Shaping a nanobody against ferrous iron transport protein A

Ferrous iron transport protein A is a small bacterial protein associated with iron uptake. The site considered here spanned a helix and the neighbouring strands and loops, where nonpolar side chains lay among lysines and arginines.

Target sequence: MGDGLRSGDGLRSLAVGERASVIGFKEGTKHYRQKLLAMGLTPGAEITVVRVAPLGDPVEIKVRGFSLSLRKDEADALKIERLAP

Starting nanobody sequence: DVQLVESGGGLVQPGGSLRLSCAASGRTSSIYSMGWFRQAPGKEREFVVAINWEGETFDAVSLEGRFTISRDNAKNTVYLQINSLRPEDTAVYYCASLVRRPYSSSGGYSFDLYWGQGTLVTVSS

Structure prediction before any mutation:
């Protein structure tokens, strides 16, 4: 099972400062997948959570050296794997 | 509020090369990335390659390096160089632009994906 974490869990379960790798996209989310790919959230990309709004929407992340904000449905479409500190 | 115009599609033989262009106009200062998707008949539109505002490129059409994006910042234009064309590359190629859109009430942002009309690439012997 690797890290003991739920594989493919949503980005919104991460704390500020946590790092993760994009491993794919949830089924049934192809519209959000297109947007996420255009944002640079391709499999293997490393992300870091920078800020989470009080209700978990949006989530600000850093990827490929730049920051972007994801709405709840966009964030929930990502499958991620948490990276060790 | 962003318009995208593709050009450069056409009929090519297998093994050939083609360069597609996409010019952006309108509110181009809000563009975060531009890129290319393609859609073959009866298939879902699939991601090919994109370039962000800092010049980093990322692709999903894997391992072969046949699809290369470049950007002319002064013209808000991206190019897709397609080499070693194969019949399975036949598709309508769509330029896409990810544009920052202000969130209405709190000053945050969302992103919208804008599309061109597409340009047909046909690879046939």
């Amino acid at each position: 099972m690797g890290d003991g974490l739920r594989s493919g869990d949503g980005l919104r379960s991460l704390a500020v400062g946590e790092r993760a790798s994009v491993i794919g996209f949830k089924e049934g989310t192809k519209h959000y997948r297109q947007k996420l790919l255009a944002m640079g959230l391709t499999p293997g990309a490393e992300i870091t959570v920078v800020r989470v709004a009080p209700l978990g929407d949006p989530v600000e992340i850093k990827v490929r050296g730049f920051s972007l904000s994801l709405r709840k449905d966009e964030a929930d479409a990502l499958k991620i794997e948490r990276l060790a500190p | 509020d962003v318009q995208l115009v593709e050009s450069g599609g056409g009929l090519v033989q297998p093994g050939g090369s083609l360069r597609l262009s996409c010019a952006a106009s309108g509110r181009t200062s809000s563009i975060y990335s531009m890129g290319w998707f393609r859609q073959a008949p009866g298939k879902e539109r699939e991601f090919v390659v994109a370039i962000n505002w800092e010049g980093e490129t990322f692709d999903a059409v894997s391992l072969e390096g046949r699809f290369t994006i470049s950007r002319d910042n002064a013209k808000n234009t991206v190019y897709l160089q397609i080499n070693s064309l194969r019949p399975e590359d036949t598709a309508v190629y769509y330029c896409a632009s990810l544009v920052r859109r202000p969130y209405s009430s709190s000053g945050g942002y969302s992103f919208d994906l804008y599309w061109g009309q597409g340009t047909l690439v046909t690879v046939s012997s």

All structures and effects on binding were computed, not measured. Residues are numbered sequentially along each chain, not by an antibody scheme, and every swap was in the nanobody.

At the start, the nanobody's framework residues Phe37, Phe47 and Trp115 lay against the target's helix, and its Glu44 paired with target Arg33. Of its three binding loops, CDR1 supplied Ser33, CDR2 supplied Phe58 and its neighbours, and CDR3 supplied Leu98, Tyr103, Phe111 and Leu113. Each variant was built on and compared with the best design so far, called the current lead.

The first variant had alanine in place of Phe58 and tryptophan in place of Leu113. The predicted outcome was a loss of affinity. Phe58 had covered target Ala38, Met39, Gly40, Thr42 and Arg64, while Leu113 had rested on target Gln34 and Lys35. The variant could not be placed reliably, so lost packing at one position and crowding at the other were only possibilities.

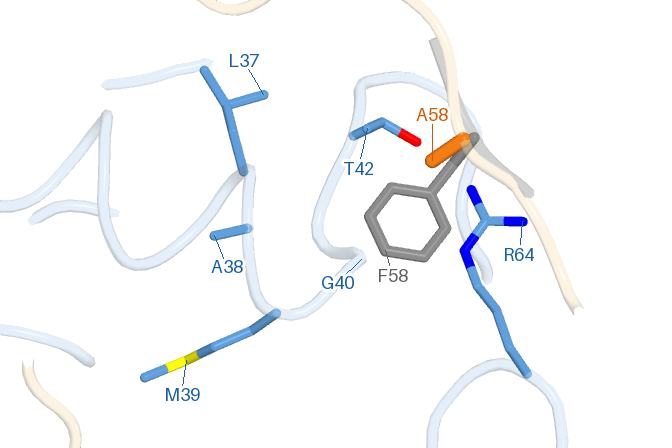
Alanine in place of Phe58, overlaid on the earlier pose near target Ala38, Met39 and Arg64, with the old side chain gray, the new one orange and target residues blue. The close-ups each come from a single predicted structure, whose polar contacts are dashed; a bond that most other predictions lack is treated as absent in the text.

Should the binder carry asparagine in place of Glu54 and isoleucine in place of Leu98, the model indicated, its affinity would rise. Position 54 only grazed target Phe66 either way. Ile98 kept the contacts with target Ala38 and Met39 and added Lys35, while the nanobody's Phe37 also reached Ala38. A closer fit to the helix seemed likely, though neither swap was tested alone. This became the current lead.

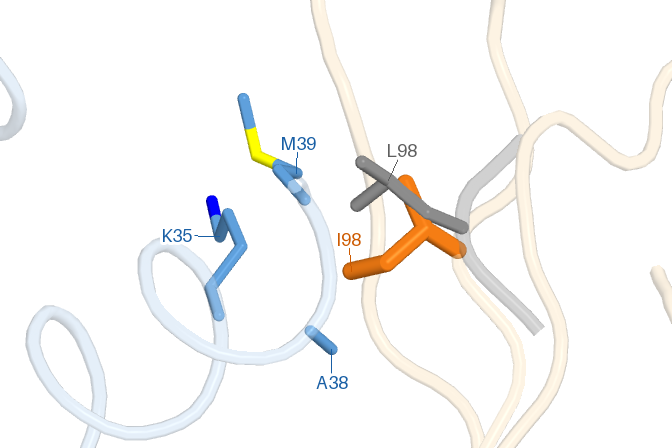
Isoleucine in place of Leu98, beside target Lys35, Ala38 and Met39.

The predicted outcome of tyrosine in place of Phe111 was an improvement in engagement of the target. Both residues made a backbone hydrogen bond to target Lys35 and packed against target Met39 and Leu68, so the contacts did not explain the gain. The added hydroxyl may have suited the polar edge of this patch. Tyr111 was carried forward.

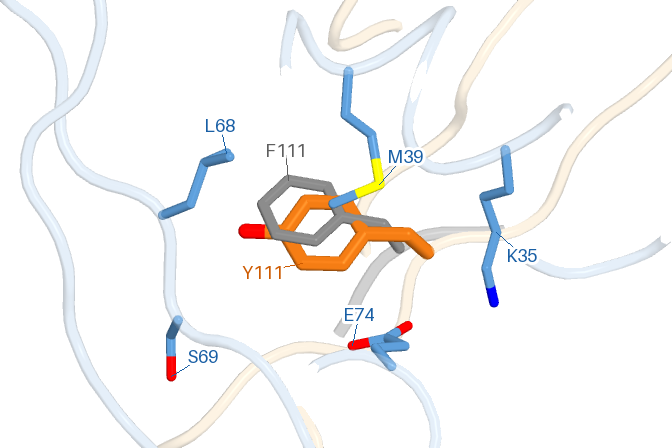
Tyrosine in place of Phe111, among target Lys35, Met39, Leu68 and Glu74.

With tryptophan in place of Asn54, aspartate in place of Ile98 and asparagine in place of Tyr103, the binder was expected to bind far less avidly. No dependable pose emerged. Ile98 had lain on a largely nonpolar surface, where burying a charge would be costly, and Tyr103 had hydrogen-bonded to target Arg71. Any of the swaps could have contributed.

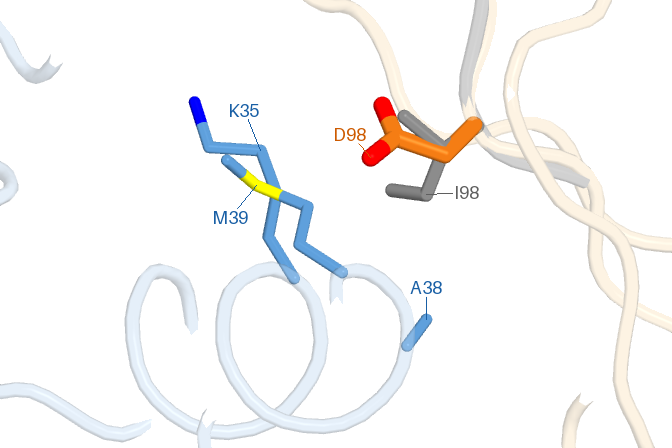
Aspartate in place of Ile98, overlaid on the earlier pose beside target Lys35, Ala38 and Met39.

Another variant had tyrosine in place of Phe58 and alanine in place of both Gly108 and Leu113. The prediction was a large loss of affinity. Tyr58 kept only target Arg64, leaving Ala38, Met39 and Gly40, perhaps because its hydroxyl did not fit. Ala113 lost the packing on target Gln34 and Lys35, and Ala108 lost a faint touch on target Ser69.

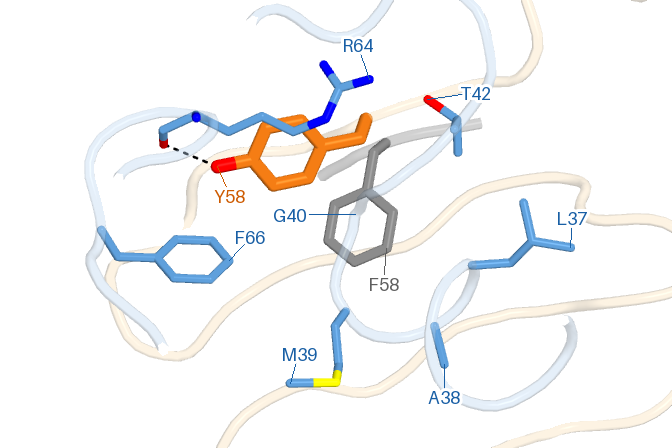
Tyrosine in place of Phe58, near target Ala38, Met39, Gly40 and Arg64.

Given serine in place of Phe58 and arginine in place of Tyr109, the binder's computed affinity fell. Ser58 likewise held only target Arg64, and Arg109, like the tyrosine, merely brushed target Ser69 and Arg71. The nanobody's Tyr103 lost its packing on Arg71. New contacts from its Ala50 and Trp53 apparently did not make up the difference.

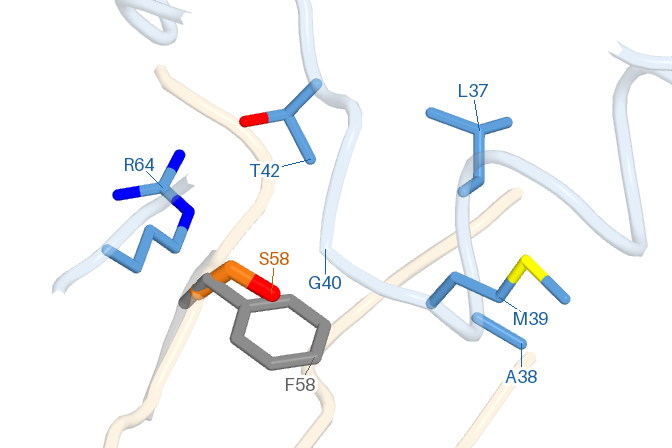
Serine in place of Phe58, near target Ala38, Met39 and Arg64.

The modelled outcome of glycine in place of Phe58, valine in place of Ile98 and glutamate in place of Tyr111 was a large loss. Gly58 hardly met the target, and the shorter Val98 no longer reached target Lys35. Glu111 formed a salt bridge with that lysine, but gave up target Met39 and Leu68 and sat near the like charge of target Glu74. One ion pair seemed poor compensation for so much nonpolar packing.

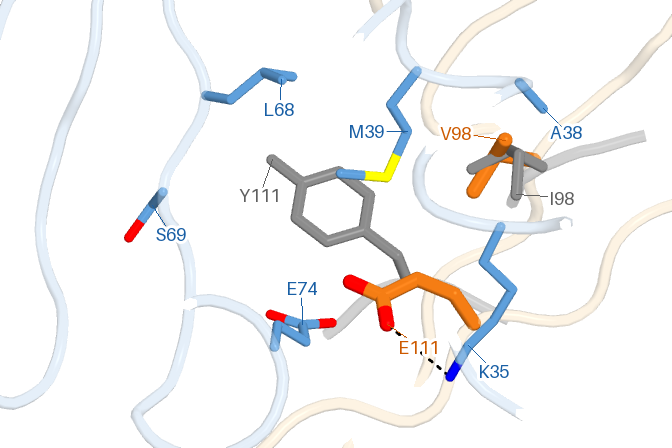
Glutamate in place of Tyr111 and valine in place of Ile98, near target Lys35, Met39, Leu68 and Glu74.

With glutamine in place of Tyr103, leucine in place of Tyr111 and threonine in place of Leu113, the binder was predicted to bind much less avidly. The old side chains had engaged target Arg71, Met39, Leu68, Gln34 and Lys35. Shrinking all three may have removed too much of CDR3's support, but the pose was too uncertain to tell.

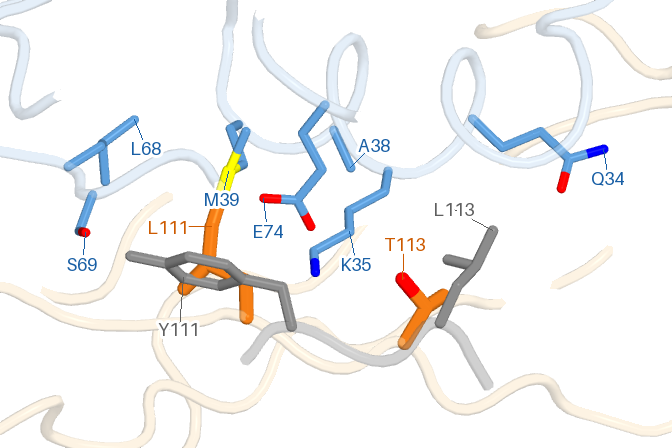
Leucine in place of Tyr111 and threonine in place of Leu113, near target Gln34, Lys35, Met39 and Leu68.

The next variant had asparagine in place of Tyr32, tyrosine in place of Ser105 and histidine in place of Tyr109. The predicted outcome was a gain of affinity. Asn32 surrendered most of the contact with target Phe66 and Leu68. However, Tyr105 packed on target Pro58 and Arg71, flat partners that suit a ring, where the serine had made no lasting contact; the nanobody's Tyr103 stopped packing on Arg71. His109 and Gly107 gained backbone hydrogen bonds to target Ser69 and Arg51, respectively. A better-seated CDR3 probably outweighed the losses, and all three swaps entered the current lead.

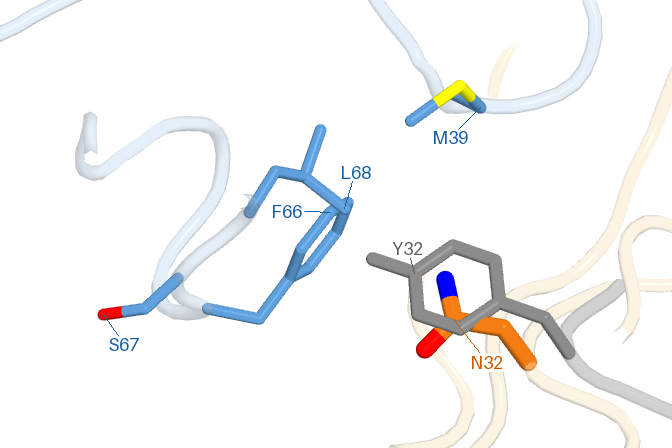
Asparagine in place of Tyr32, near target Phe66 and Leu68.

Should the binder carry methionine in place of Phe58 and tryptophan in place of Tyr111, its affinity was expected to fall sharply. Met58 kept target Gly40 and Arg64 but missed Ala38 and Met39, while Trp111 lost target Leu68 and Ser69. The nanobody's Tyr105 and Gly107 also lost their contacts. Hydrophobic character evidently was not enough without a matching shape.

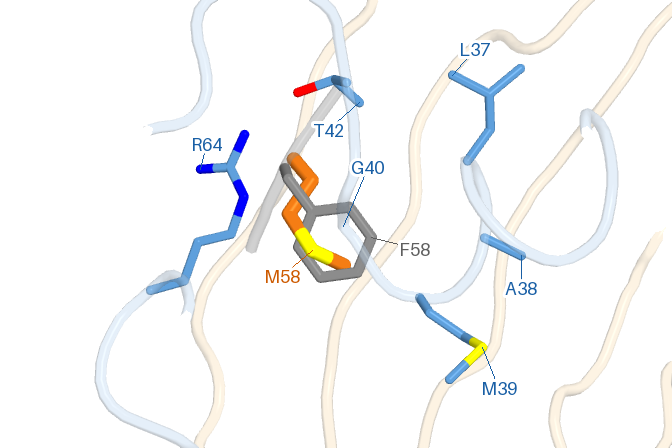
Methionine in place of Phe58, near target Ala38, Met39, Gly40 and Arg64.

The computed outcome of threonine in place of Ser33 and leucine in place of Asn54 was a large loss. Ser33 had hydrogen-bonded to the backbone of target Ala38; threonine scarcely touched it, perhaps hindered by its extra methyl group. Leu54 packed on target Gly65. The nanobody also traded the salt bridge from Glu44 to target Arg33 for one from Glu56 to target Arg64, and its Arg101 approached the like-charged target Lys35.

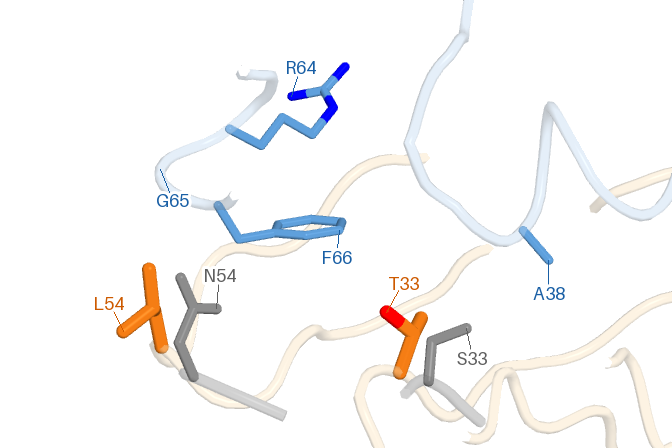
Leucine in place of Asn54 and threonine in place of Ser33, near target Ala38, Arg64, Gly65 and Phe66.

With phenylalanine in place of Ser106, the binder was modelled to bind less avidly. The ring spread over target Arg51, Ala53, Pro58, Val59, Glu60 and Ser69, but the backbone hydrogen bond to Arg51 disappeared. The nanobody's Asn52 left target Phe66 as its Asn32 arrived there, and its Arg101 again neared target Lys35. Broader packing did not help, possibly because it displaced the loop.

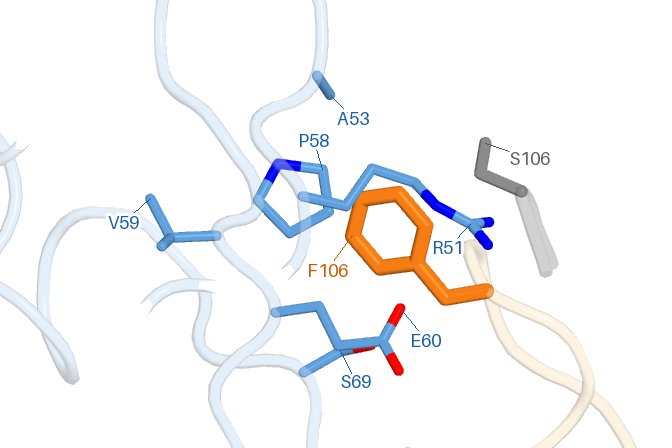
Phenylalanine in place of Ser106, with the old binder overlaid on the new pose, near target Arg51, Pro58 and Glu60.

A further variant had tyrosine in place of Ser106 and methionine in place of Leu113. The prediction was essentially no change in affinity. Tyr106 preserved the backbone bond to target Arg51 and added packing on target Pro54, while Met113 covered target Gln34 and Lys35 as leucine had. A ring could thus be accommodated at 106, but the current lead stayed unchanged.

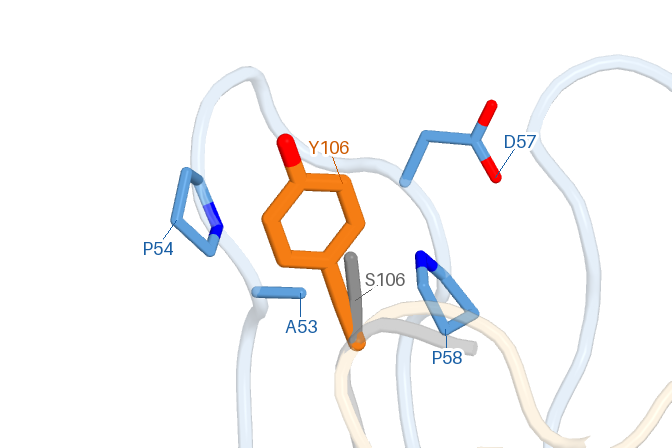
Tyrosine in place of Ser106, near target Ala53, Pro54 and Pro58.

Given leucine in place of both Phe58 and Gly107, and phenylalanine in place of Tyr111, the binder's predicted affinity dropped steeply. Leu58 retained only target Arg64. Leu107 packed on target Arg71 but lost the bond to target Arg51, and the nanobody's Tyr105 came away from target Pro58 and Arg71. Phe111 exchanged target Ser69 for Phe66. Glycine's flexibility may have been needed to seat the loop.

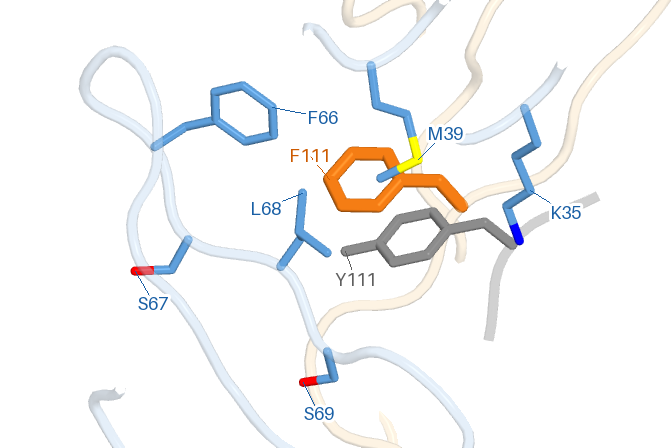
Phenylalanine in place of Tyr111, among target Lys35, Met39, Phe66 and Leu68.

The expected outcome of leucine in place of Ile98, glycine in place of Ser104 and phenylalanine in place of Tyr111 was a large loss. Leu98 missed target Ala38, Phe111 lost target Leu68 and Ser69, and position 104 made no stable contact either way. The backbone bonds from the nanobody's Gly107 and His109 also vanished. Two swaps restored starting residues, so the result agreed with their earlier replacement, though glycine may also have loosened CDR3.

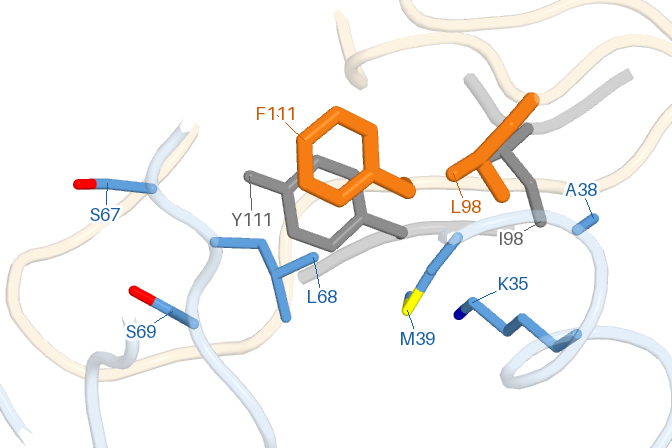
Phenylalanine in place of Tyr111 and leucine in place of Ile98, near target Lys35, Ala38, Met39 and Leu68.

With leucine in place of Gly108, asparagine in place of Asp112 and phenylalanine in place of Leu113, the binder was predicted to bind less avidly. Positions 112 and 113 kept much the same contacts. Leu108 added packing on target Arg51, Pro58, Glu60 and Ser69, but its neighbour Gly107 lost the bond to Arg51. Again, added bulk seemed to cost a backbone interaction.

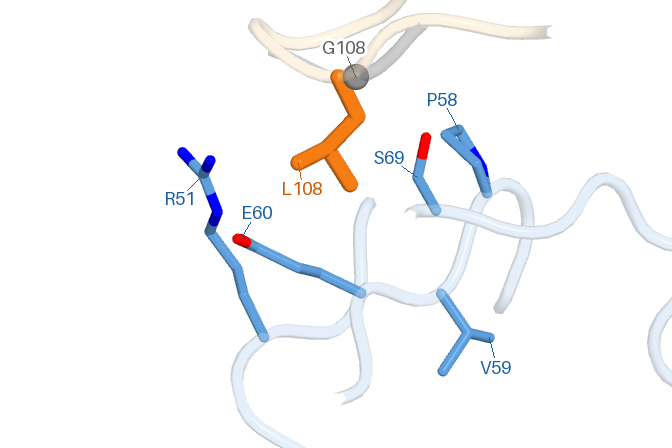
Leucine in place of Gly108, near target Arg51, Pro58, Glu60 and Ser69.

Another variant had proline in place of Asn52, threonine in place of Ile98 and glutamate in place of Ser106. The computed outcome was a loss of affinity. Pro52 still packed on target Phe66, and Glu106 kept the bond to target Arg51 while adding Pro58. Thr98 lost target Lys35, suggesting that a smaller, more polar residue filled this space less well, although proline could also have strained CDR2.

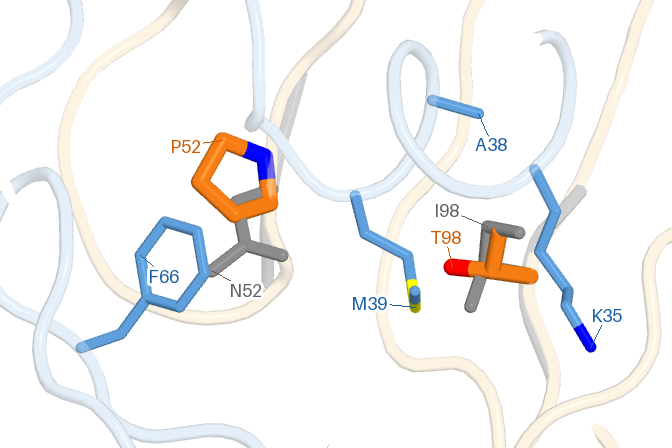
Threonine in place of Ile98 and proline in place of Asn52, near target Lys35, Ala38, Met39 and Phe66.

Should the binder carry tyrosine in place of both Asn52 and Asn54, its modelled affinity would fall sharply. Tyr52 left target Phe66 to pack on Ala38, Met39 and Gly40 and hydrogen-bond to the Leu37 backbone, while Tyr54 bonded to target Arg64. The pose shifted, however, and the nanobody's Phe37, Glu44 and Phe47 lost contacts with target Ala38, Arg33 and Thr42, respectively. The new rings apparently gained their contacts at the framework's expense.

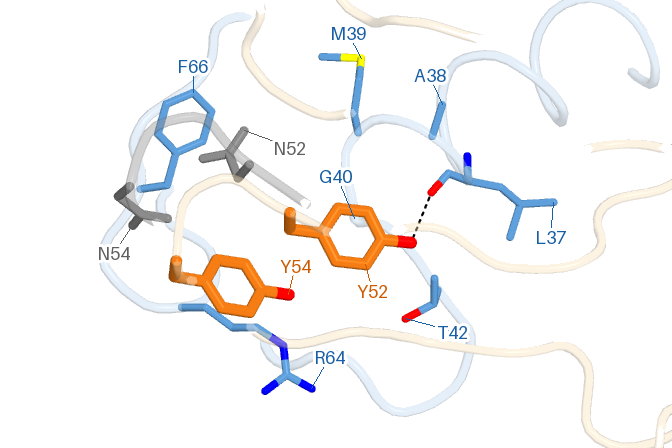
Tyrosine in place of both Asn52 and Asn54, near target Leu37, Ala38, Arg64 and Phe66.

The best design overall therefore carried Asn32, Asn54, Ile98, Tyr105, His109 and Tyr111. It was predicted to bind far better than the starting nanobody, with a confidently modelled interface.

Final nanobody sequence: DVQLVESGGGLVQPGGSLRLSCAASGRTSSINSMGWFRQAPGKEREFVVAINWNGETFDAVSLEGRFTISRDNAKNTVYLQINSLRPEDTAVYYCASIVRRPYSYSGGHSYDLYWGQGTLVTVSS

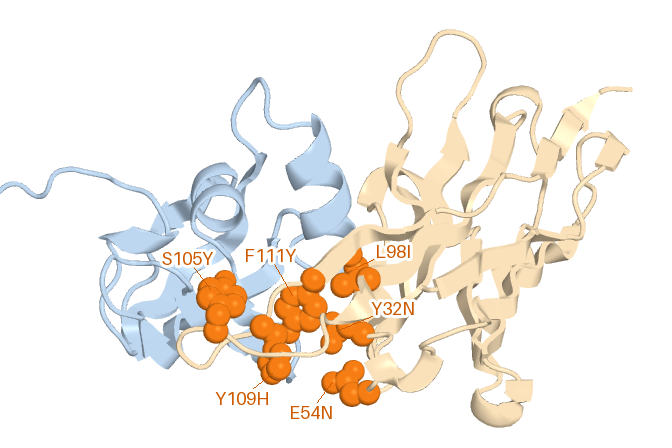
The final complex, with the target pale blue, the nanobody pale orange and the changed side chains as orange spheres.

The predictions favored close nonpolar packing around target Ala38 and Met39, supplied by the nanobody's Phe58, Ile98 and Tyr111. Only the preference for tyrosine over phenylalanine at 111 was isolated, but every variant that replaced Phe58 fared worse. They also favored a small hydrogen-bonding serine at 33, a leucine-sized residue at 113 against target Gln34 and Lys35, and a framework that kept its aromatic contacts and the salt bridge from Glu44 to target Arg33. On the other side of the site, they favored tyrosine at 105 against target Pro58 and Arg71, with the backbone of nanobody residues 106, 107 and 109 bonded to target Arg51 and Ser69. They weighed against charged or smaller side chains at 98 and 111, large residues at 52 and 54, and bulk at 107 and 108, particularly where new contacts came at the cost of backbone hydrogen bonds or the established pose.